The target was a bacterial DNA-binding transcriptional regulator of the ArsR family: MENKSASKALSALGQETRLRVFRLLVQAGRGGKLAGDIAQELALPGATLSFHLKELGTAGLINAEQRGRTICYRADFQAMNALLAYLTENCCAGDDGCAGDMRC

The starting binder was a nanobody: QVQLVESGGGLVQAGGSLRLSCAASGRTSSIESYGWFRQAQGKEREFVATIERSDGSTYYTNSVKGRFTISRDDATNTVYLQMNSLKPEDTAIYYCAAEEPSDDYGGDPEDYYKYWGQGTQVTVSS

In silico complex, binder last:
Amino acid sequence: MENKSASKALSALGQETRLRVFRLLVQAGRGGKLAGDIAQELALPGATLSFHLKELGTAGLINAEQRGRTICYRADFQAMNALLAYLTENCCAGDDGCAGDMRC
Amino acid sequence: QVQLVESGGGLVQAGGSLRLSCAASGRTSSIESYGWFRQAQGKEREFVATIERSDGSTYYTNSVKGRFTISRDDATNTVYLQMNSLKPEDTAIYYCAAEEPSDDYGGDPEDYYKYWGQGTQVTVSS
């Protein structure tokens, strides 16, 4: 994962409502949730939710599947795991500096 | 069943400020949110800002965040867009829109707005 892609993902998650939406989809697992169920559970207007889902989708954090007149959303677990791996990659590789023996 | 009338558009110098108003009338009790959209010549209409009726939560497109403020006066059913630090890129027709509850979810945010005003022109000169 490149630094630019990680920055986009973190920017998308750095908003309270988008973080709540993403966490809900992570907890739903691979089955995902219908857009209407997300809106109801989070008490969001449809337009507000649609805006946030678009931001998460553009950042590569979720996927959408059309089901008739509604859409099923899923967290992209590969993208999520790639972001976590990028953030922790080479953790403390330079560890011998001013702060002494600190652990990651 | 809901009518929206914008006002307050005009010509302003770059760096200036303008306040748009949107008077809502009719059966406004069913409205979940109000929004502002804009359309520059030769471009698609784009989302600017939205305000939720229930708790007043606001959301902005990135290009206006920190410069524009959406607000609503419950007593008058009037939605405002305060536009500060205006740039030539903000030149557009600005539309007020209103969302009713829907059991169809997904797609673009614009698709949720059932009622639209006539638009008001904002021109920012350099």

The site centred on the target's Pro45 and the helical stretch from Gly46 to Glu55, flanked by Ala35 and Gly36 of another helix and by a strand-and-loop region from Ala64 to Tyr73. The nanobody met it mainly with CDR2 and CDR3. Numbering runs sequentially along each chain, not by an antibody scheme. Binding was never measured, and all structures and outcomes here came from computational prediction.

The first mutant was Glu52Ile/Gly107Met. In CDR2, Glu52 had rested on the target's Pro45 and hydrogen-bonded to Thr48, while in CDR3, Gly107 had made a backbone hydrogen bond to Ser50. The prediction was that, should the pair be adopted, the target would be held far more tightly. Ile52 lay against Pro45 and Thr48, and Met107 kept the backbone bond while reaching Ala64 and Ile71. The binder's Tyr105 also gained a backbone hydrogen bond with the target's Arg69. Better coverage of nonpolar surface probably helped, though neither mutation could be credited alone. This became the running best.

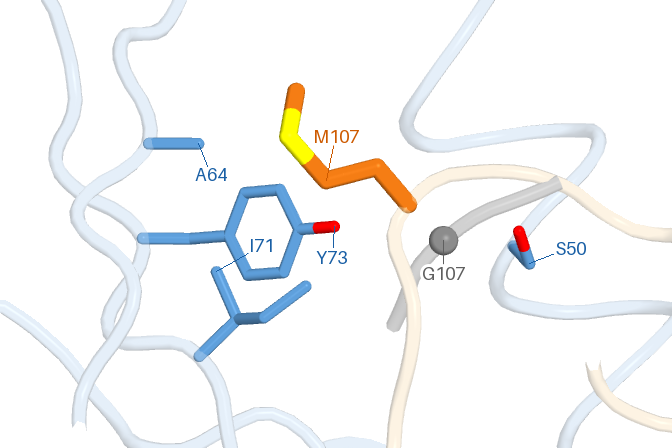
Gly107Met near Ser50, Ala64, Ile71 and Tyr73, with the old side chain gray, the new one orange and target residues blue. Dashes in these pictures mark polar contacts in a single prediction; the text goes by what most predictions agree on, which may be fewer bonds.

Asp104Tyr changed a CDR3 residue that lay against the target's Arg69 and formed a salt bridge with it. In this variant, the binder's predicted hold was essentially unchanged. Tyr104 found no lasting partner, and the salt bridge from the binder's Asp108 to the target's Lys54 also disappeared. Both bridges seemed dispensable in this setting, but Asp104 stayed.

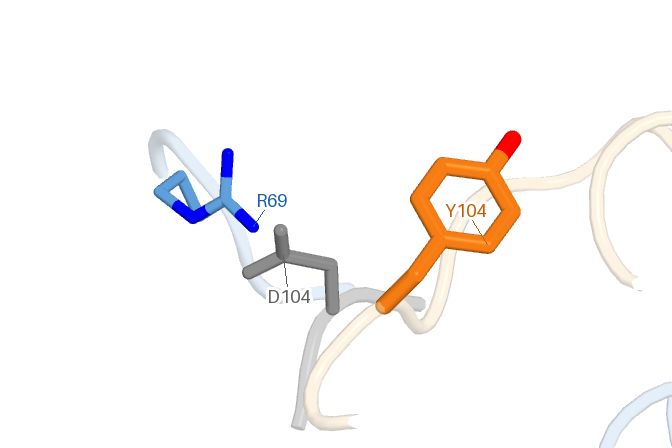
Asp104Tyr beside the target's Arg69.

Ser57Arg altered a CDR2 position that had no consistent contact with the target. What it did to predicted binding, relative to the running best, was improve it. Arg57 hydrogen-bonded to the backbone of the target's Ala43, its length presumably bridging a gap that serine could not. The mutation was carried forward.

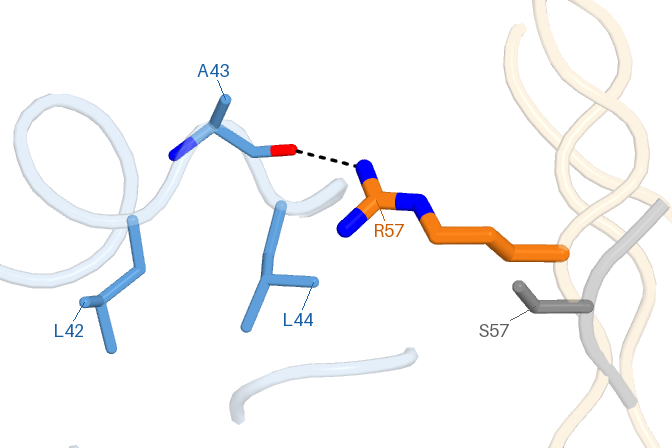
Ser57Arg with the target's Leu42, Ala43 and Leu44.

Tyr113Phe removed the hydroxyl from a CDR3 ring that sat on the target's Ala47. The variant behaved in the model as an improved binder. Phe113 touched the same alanine, so the contacts did not explain the gain, although a hydroxyl can be costly to bury without a partner. Phe113 joined the running best.

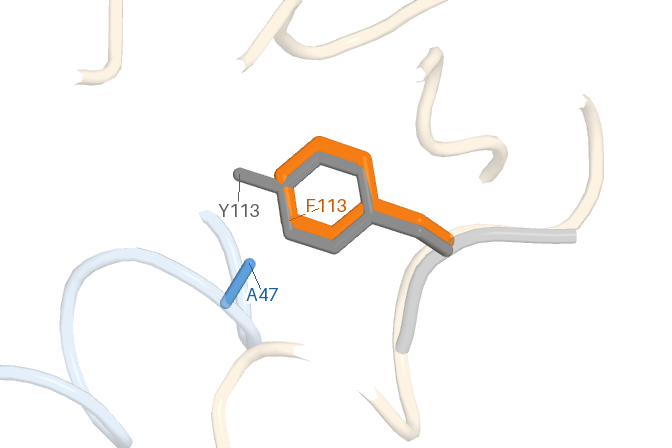
Tyr113Phe next to the target's Ala47.

Asp104Tyr was then made again, now alongside Arg57 and Phe113, with Asp104 still salt-bridged to the target's Arg69. This time the binder was expected to bind less tightly. Tyr104 only grazed Arg69, and the binder's Asp103 took over the bridge. Why the cost differed was unclear, but a mutation that is neutral in one background need not be neutral in another. Asp104 was retained.

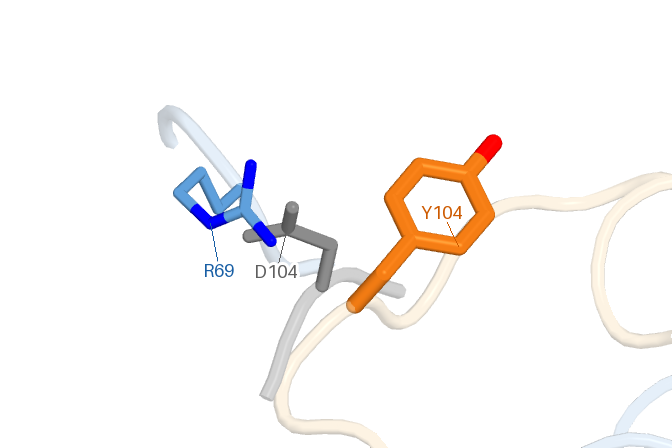
Asp104Tyr in the updated binder, with the target's Arg69.

Thr50Lys replaced a CDR2 residue that just brushed the target's Thr48. The short version: likely much worse binding. The complex could not be modelled with confidence, so no new contacts could be read. A long, charged side chain may not have fitted there, and it was dropped.

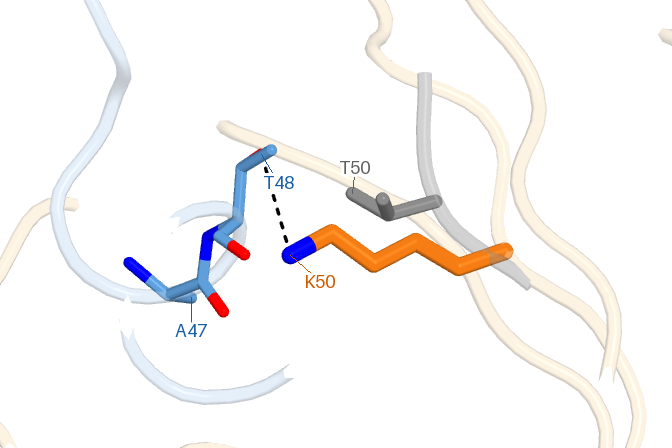
Thr50Lys near the target's Ala47 and Thr48.

Tyr112Ser changed a CDR3 ring that covered the target's Gly46, Ala47 and Ser50. Were it adopted, the target was predicted to be held far more weakly. Ser112 reached only Ala47, hydrogen-bonding to its backbone, and the binder's Asp104 and Tyr105 lost their links to the target's Arg69. A broad ring suits a surface of small residues, and losing it apparently let the loop shift. Tyr112 remained.

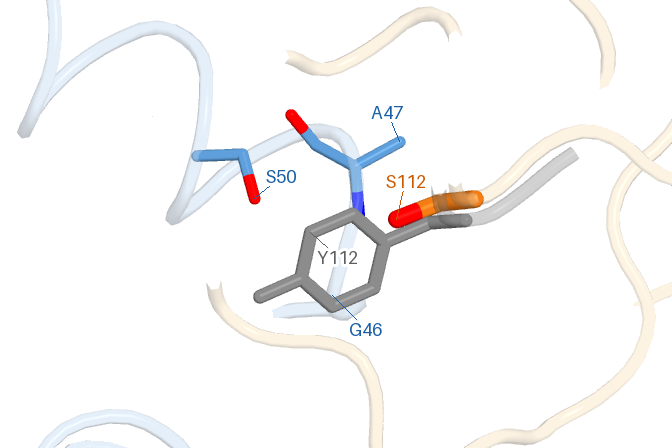
Tyr112Ser against the target's Gly46, Ala47 and Ser50.

The next mutant was Ser33Arg/Gly106Ser. Ser33 in CDR1 had leaned on the target's Pro45, and Gly106 in CDR3 had skimmed Ser50, Ile71 and Tyr73. In this variant the computed hold was much weaker, and no reliable binding arrangement emerged. Arginine might have crowded Pro45, or serine might have disturbed a backbone shape that needed glycine. The two effects could not be separated, and neither mutation was kept.

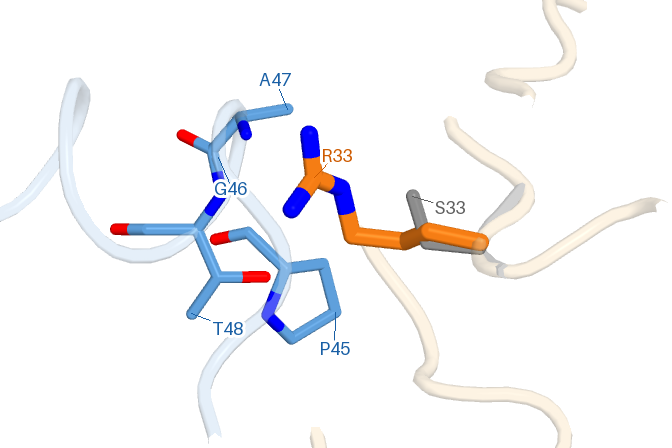
Ser33Arg, with the variant laid onto the earlier design's pose, near the target's Pro45, Gly46, Ala47 and Thr48.

Tyr105Asn replaced a CDR3 residue that lay on the target's Ala35, Gly36 and Ile71 and shared a backbone hydrogen bond with Arg69. Its effect on predicted binding was to reduce it sharply. Asn105 kept the backbone bond, still touched Ala35 and Ile71, and added a hydrogen bond to Thr70, but left Gly36. An amide may have suited this largely nonpolar patch poorly, though the contacts hardly explained so large a loss. The running best stood.

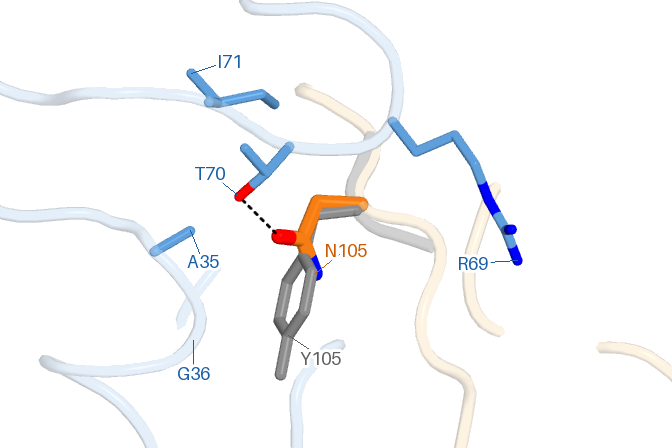
Tyr105Asn among the target's Ala35, Gly36, Arg69, Thr70 and Ile71.

Tyr105Ala/Tyr112His changed both the tyrosine by the target's Ala35, Gly36 and Ile71 and the one over Gly46, Ala47 and Ser50. It was modelled as a compromised binder. Ala105 touched Thr70 and Ile71 but lacked the backbone bond to Arg69. His112 still covered Gly46 and Ala47 and hydrogen-bonded to Ser50, while the binder's Met107 lost its own bond to that serine. The pair was rejected, yet it cost less than Tyr105Asn or Tyr112Ser alone. Histidine perhaps preserved part of the ring's role at 112, and size alone evidently did not govern 105.

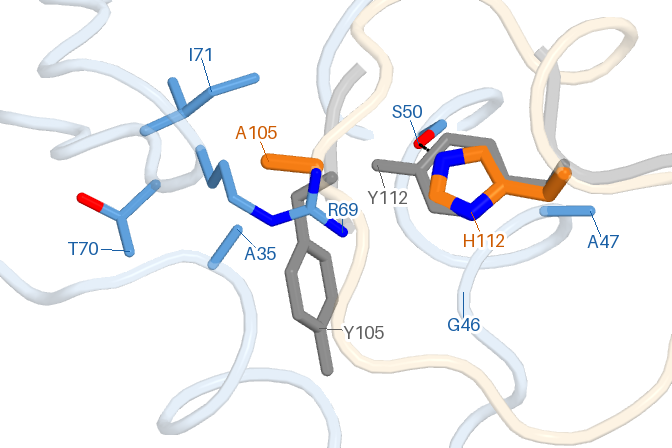
Tyr105Ala/Tyr112His with the target's Ala35, Gly46, Ala47, Ser50, Arg69, Thr70 and Ile71.

Thr50Ala returned to the CDR2 threonine at the edge of the target's Thr48. With it, the binder was expected to bind less tightly. Ala50 made no persistent contact, and the binder's Ser33, Arg57 and Tyr59 lost their contacts with the target's Pro45, Ala43 and Thr17, respectively. Since both lengthening and shortening it had hurt, Thr50 probably helped to position its neighbours, and it stayed.

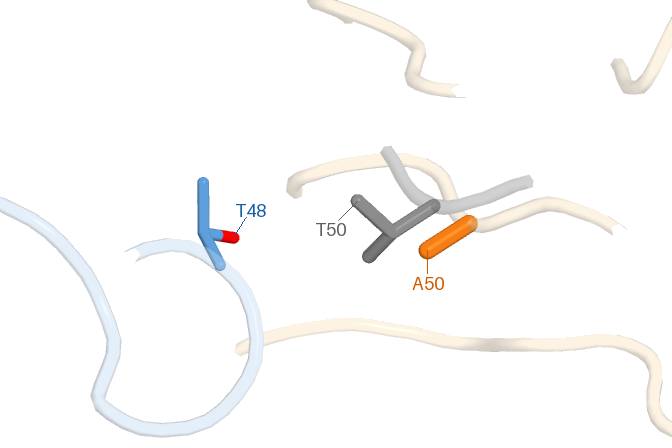
Thr50Ala beside the target's Thr48.

Tyr59Thr altered a CDR2 residue that hydrogen-bonded to the target's Thr17 and lay across Thr48, Phe51 and His52. In short: likely no change in binding. Thr59 touched only Phe51, while the binder's Asn62 gained a hydrogen bond to the target's Glu55. Either that compensated, or the tyrosine mattered less than its contacts suggested. The running best kept Tyr59.

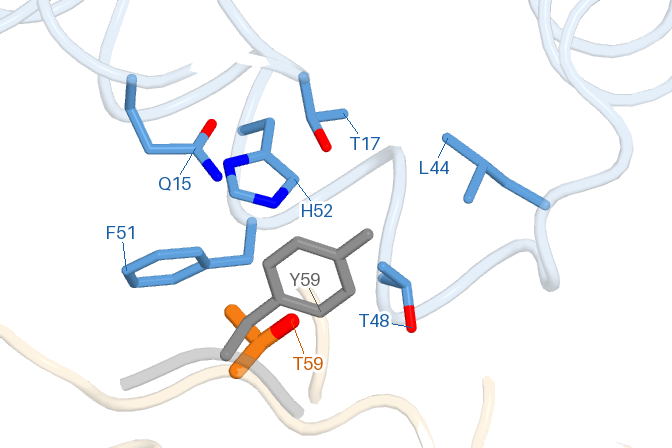
Tyr59Thr near the target's Thr17, Thr48, Phe51 and His52.

Asp104Lys/Tyr105His changed the binder's salt-bridge partner for the target's Arg69, together with the ring on Ala35, Gly36 and Ile71. Should both be adopted, the prediction went, the target would be held about equally tightly. Lys104 scarcely met Arg69, and the binder's Asp103 again supplied the bridge. His105 made much the same contacts as Asn105 had, so these did not explain the different outcome. An aromatic ring may have mattered, but the lysine's influence was not isolated. Neither mutation was carried forward.

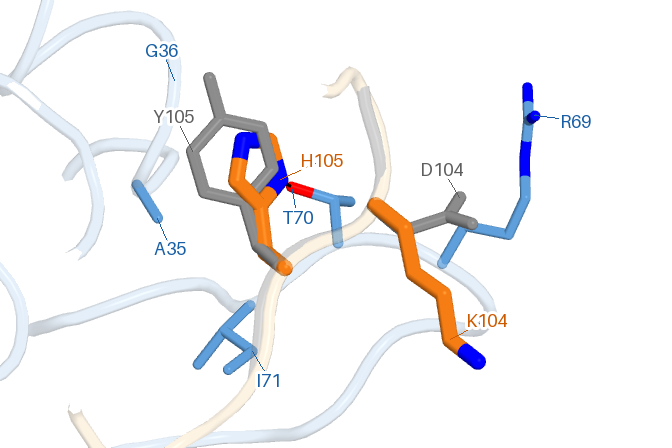
Asp104Lys/Tyr105His with the target's Ala35, Gly36, Arg69, Thr70 and Ile71.

Tyr112Arg revisited the ring over the target's Gly46, Ala47 and Ser50. In this variant the predicted hold was far weaker, and the binder could not be placed with confidence. A flexible, charged side chain was probably a poor substitute for a flat ring on this uncharged surface. Tyr112 was kept.

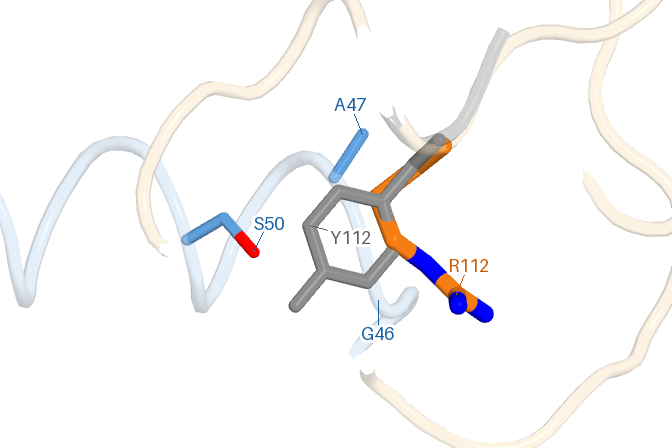
Tyr112Arg by the target's Gly46, Ala47 and Ser50.

Tyr59Trp changed the residue that bonded to the target's Thr17 and spanned Thr48, Phe51 and His52. Relative to the running best, it reduced predicted binding. Trp59 covered the same patch but hydrogen-bonded to His52 instead of Thr17. Threonine had given up the Thr17 bond without penalty, so excess bulk was the likelier cause. The mutation was set aside.

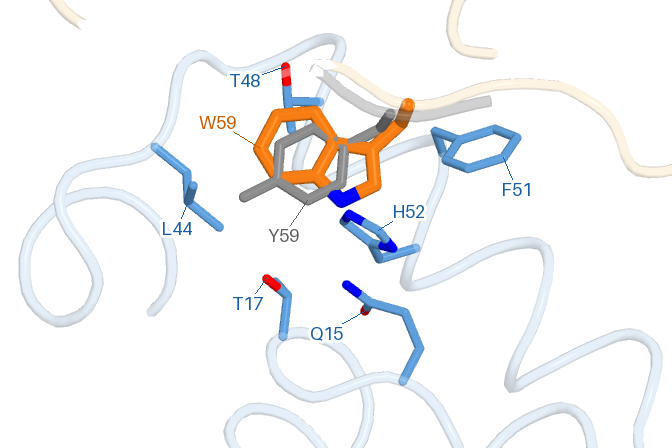
Tyr59Trp near the target's Thr17, Thr48, Phe51 and His52.

Pro109Tyr replaced a CDR3 proline seated on the target's Ser50 and Phe51. The variant behaved in the model as a severely compromised binder. Tyr109 touched Ala47 and Phe51 and made a backbone hydrogen bond to Ser50. However, the binder's Tyr59, Met107 and Asp108 lost their contacts with the target's Phe51, Ile71 and Lys54, respectively. The compact, rigid proline had probably held the loop in shape, and it was retained.

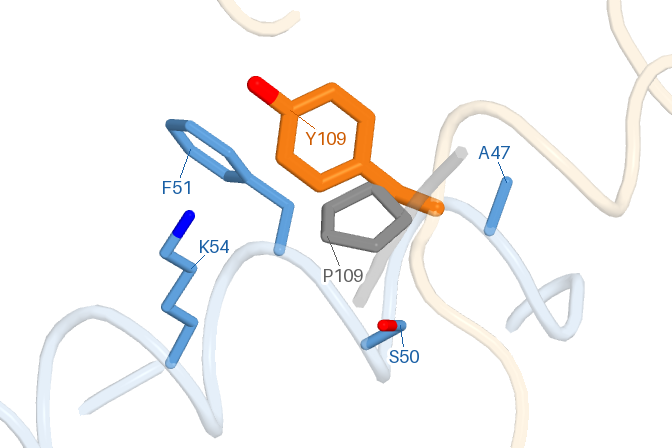
Pro109Tyr with the target's Ala47, Ser50, Phe51 and Lys54.

The best design overall carried Glu52Ile/Ser57Arg/Gly107Met/Tyr113Phe. Its interface was modelled confidently, and it was predicted to bind far better than the starting nanobody: QVQLVESGGGLVQAGGSLRLSCAASGRTSSIESYGWFRQAQGKEREFVATIIRSDGRTYYTNSVKGRFTISRDDATNTVYLQMNSLKPEDTAIYYCAAEEPSDDYGMDPEDYFKYWGQGTQVTVSS

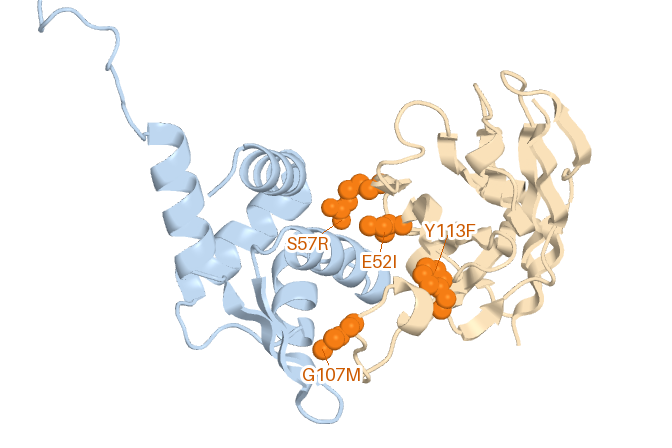
The whole final complex, with the target pale blue, the binder pale orange and side chains that differ from the start as orange spheres.

The predictions favoured a binder that covered the target from Pro45 to Phe51 with well-fitted, mostly uncharged side chains: tyrosine at binder position 112, phenylalanine at 113 and proline at 109. They also favoured, as a pair, Ile52 on the target's Pro45 and Met107 on its Ala64 and Ile71. Position 105 did best with an aromatic ring near the target's Ala35 and Ile71, position 57 with arginine reaching the Ala43 backbone, and position 50 with threonine. Positions 59 and 104 were more forgiving, though tryptophan at 59 and, in the later background, tyrosine at 104 carried a cost.

The changes to avoid were long, charged side chains at binder positions 50 and 112, serine at 112, asparagine at 105, tyrosine at 109 and the Arg33/Ser106 combination. Several variants predicted to bind more weakly had gained a hydrogen bond, so fit and loop shape appeared to count for more than an added polar contact.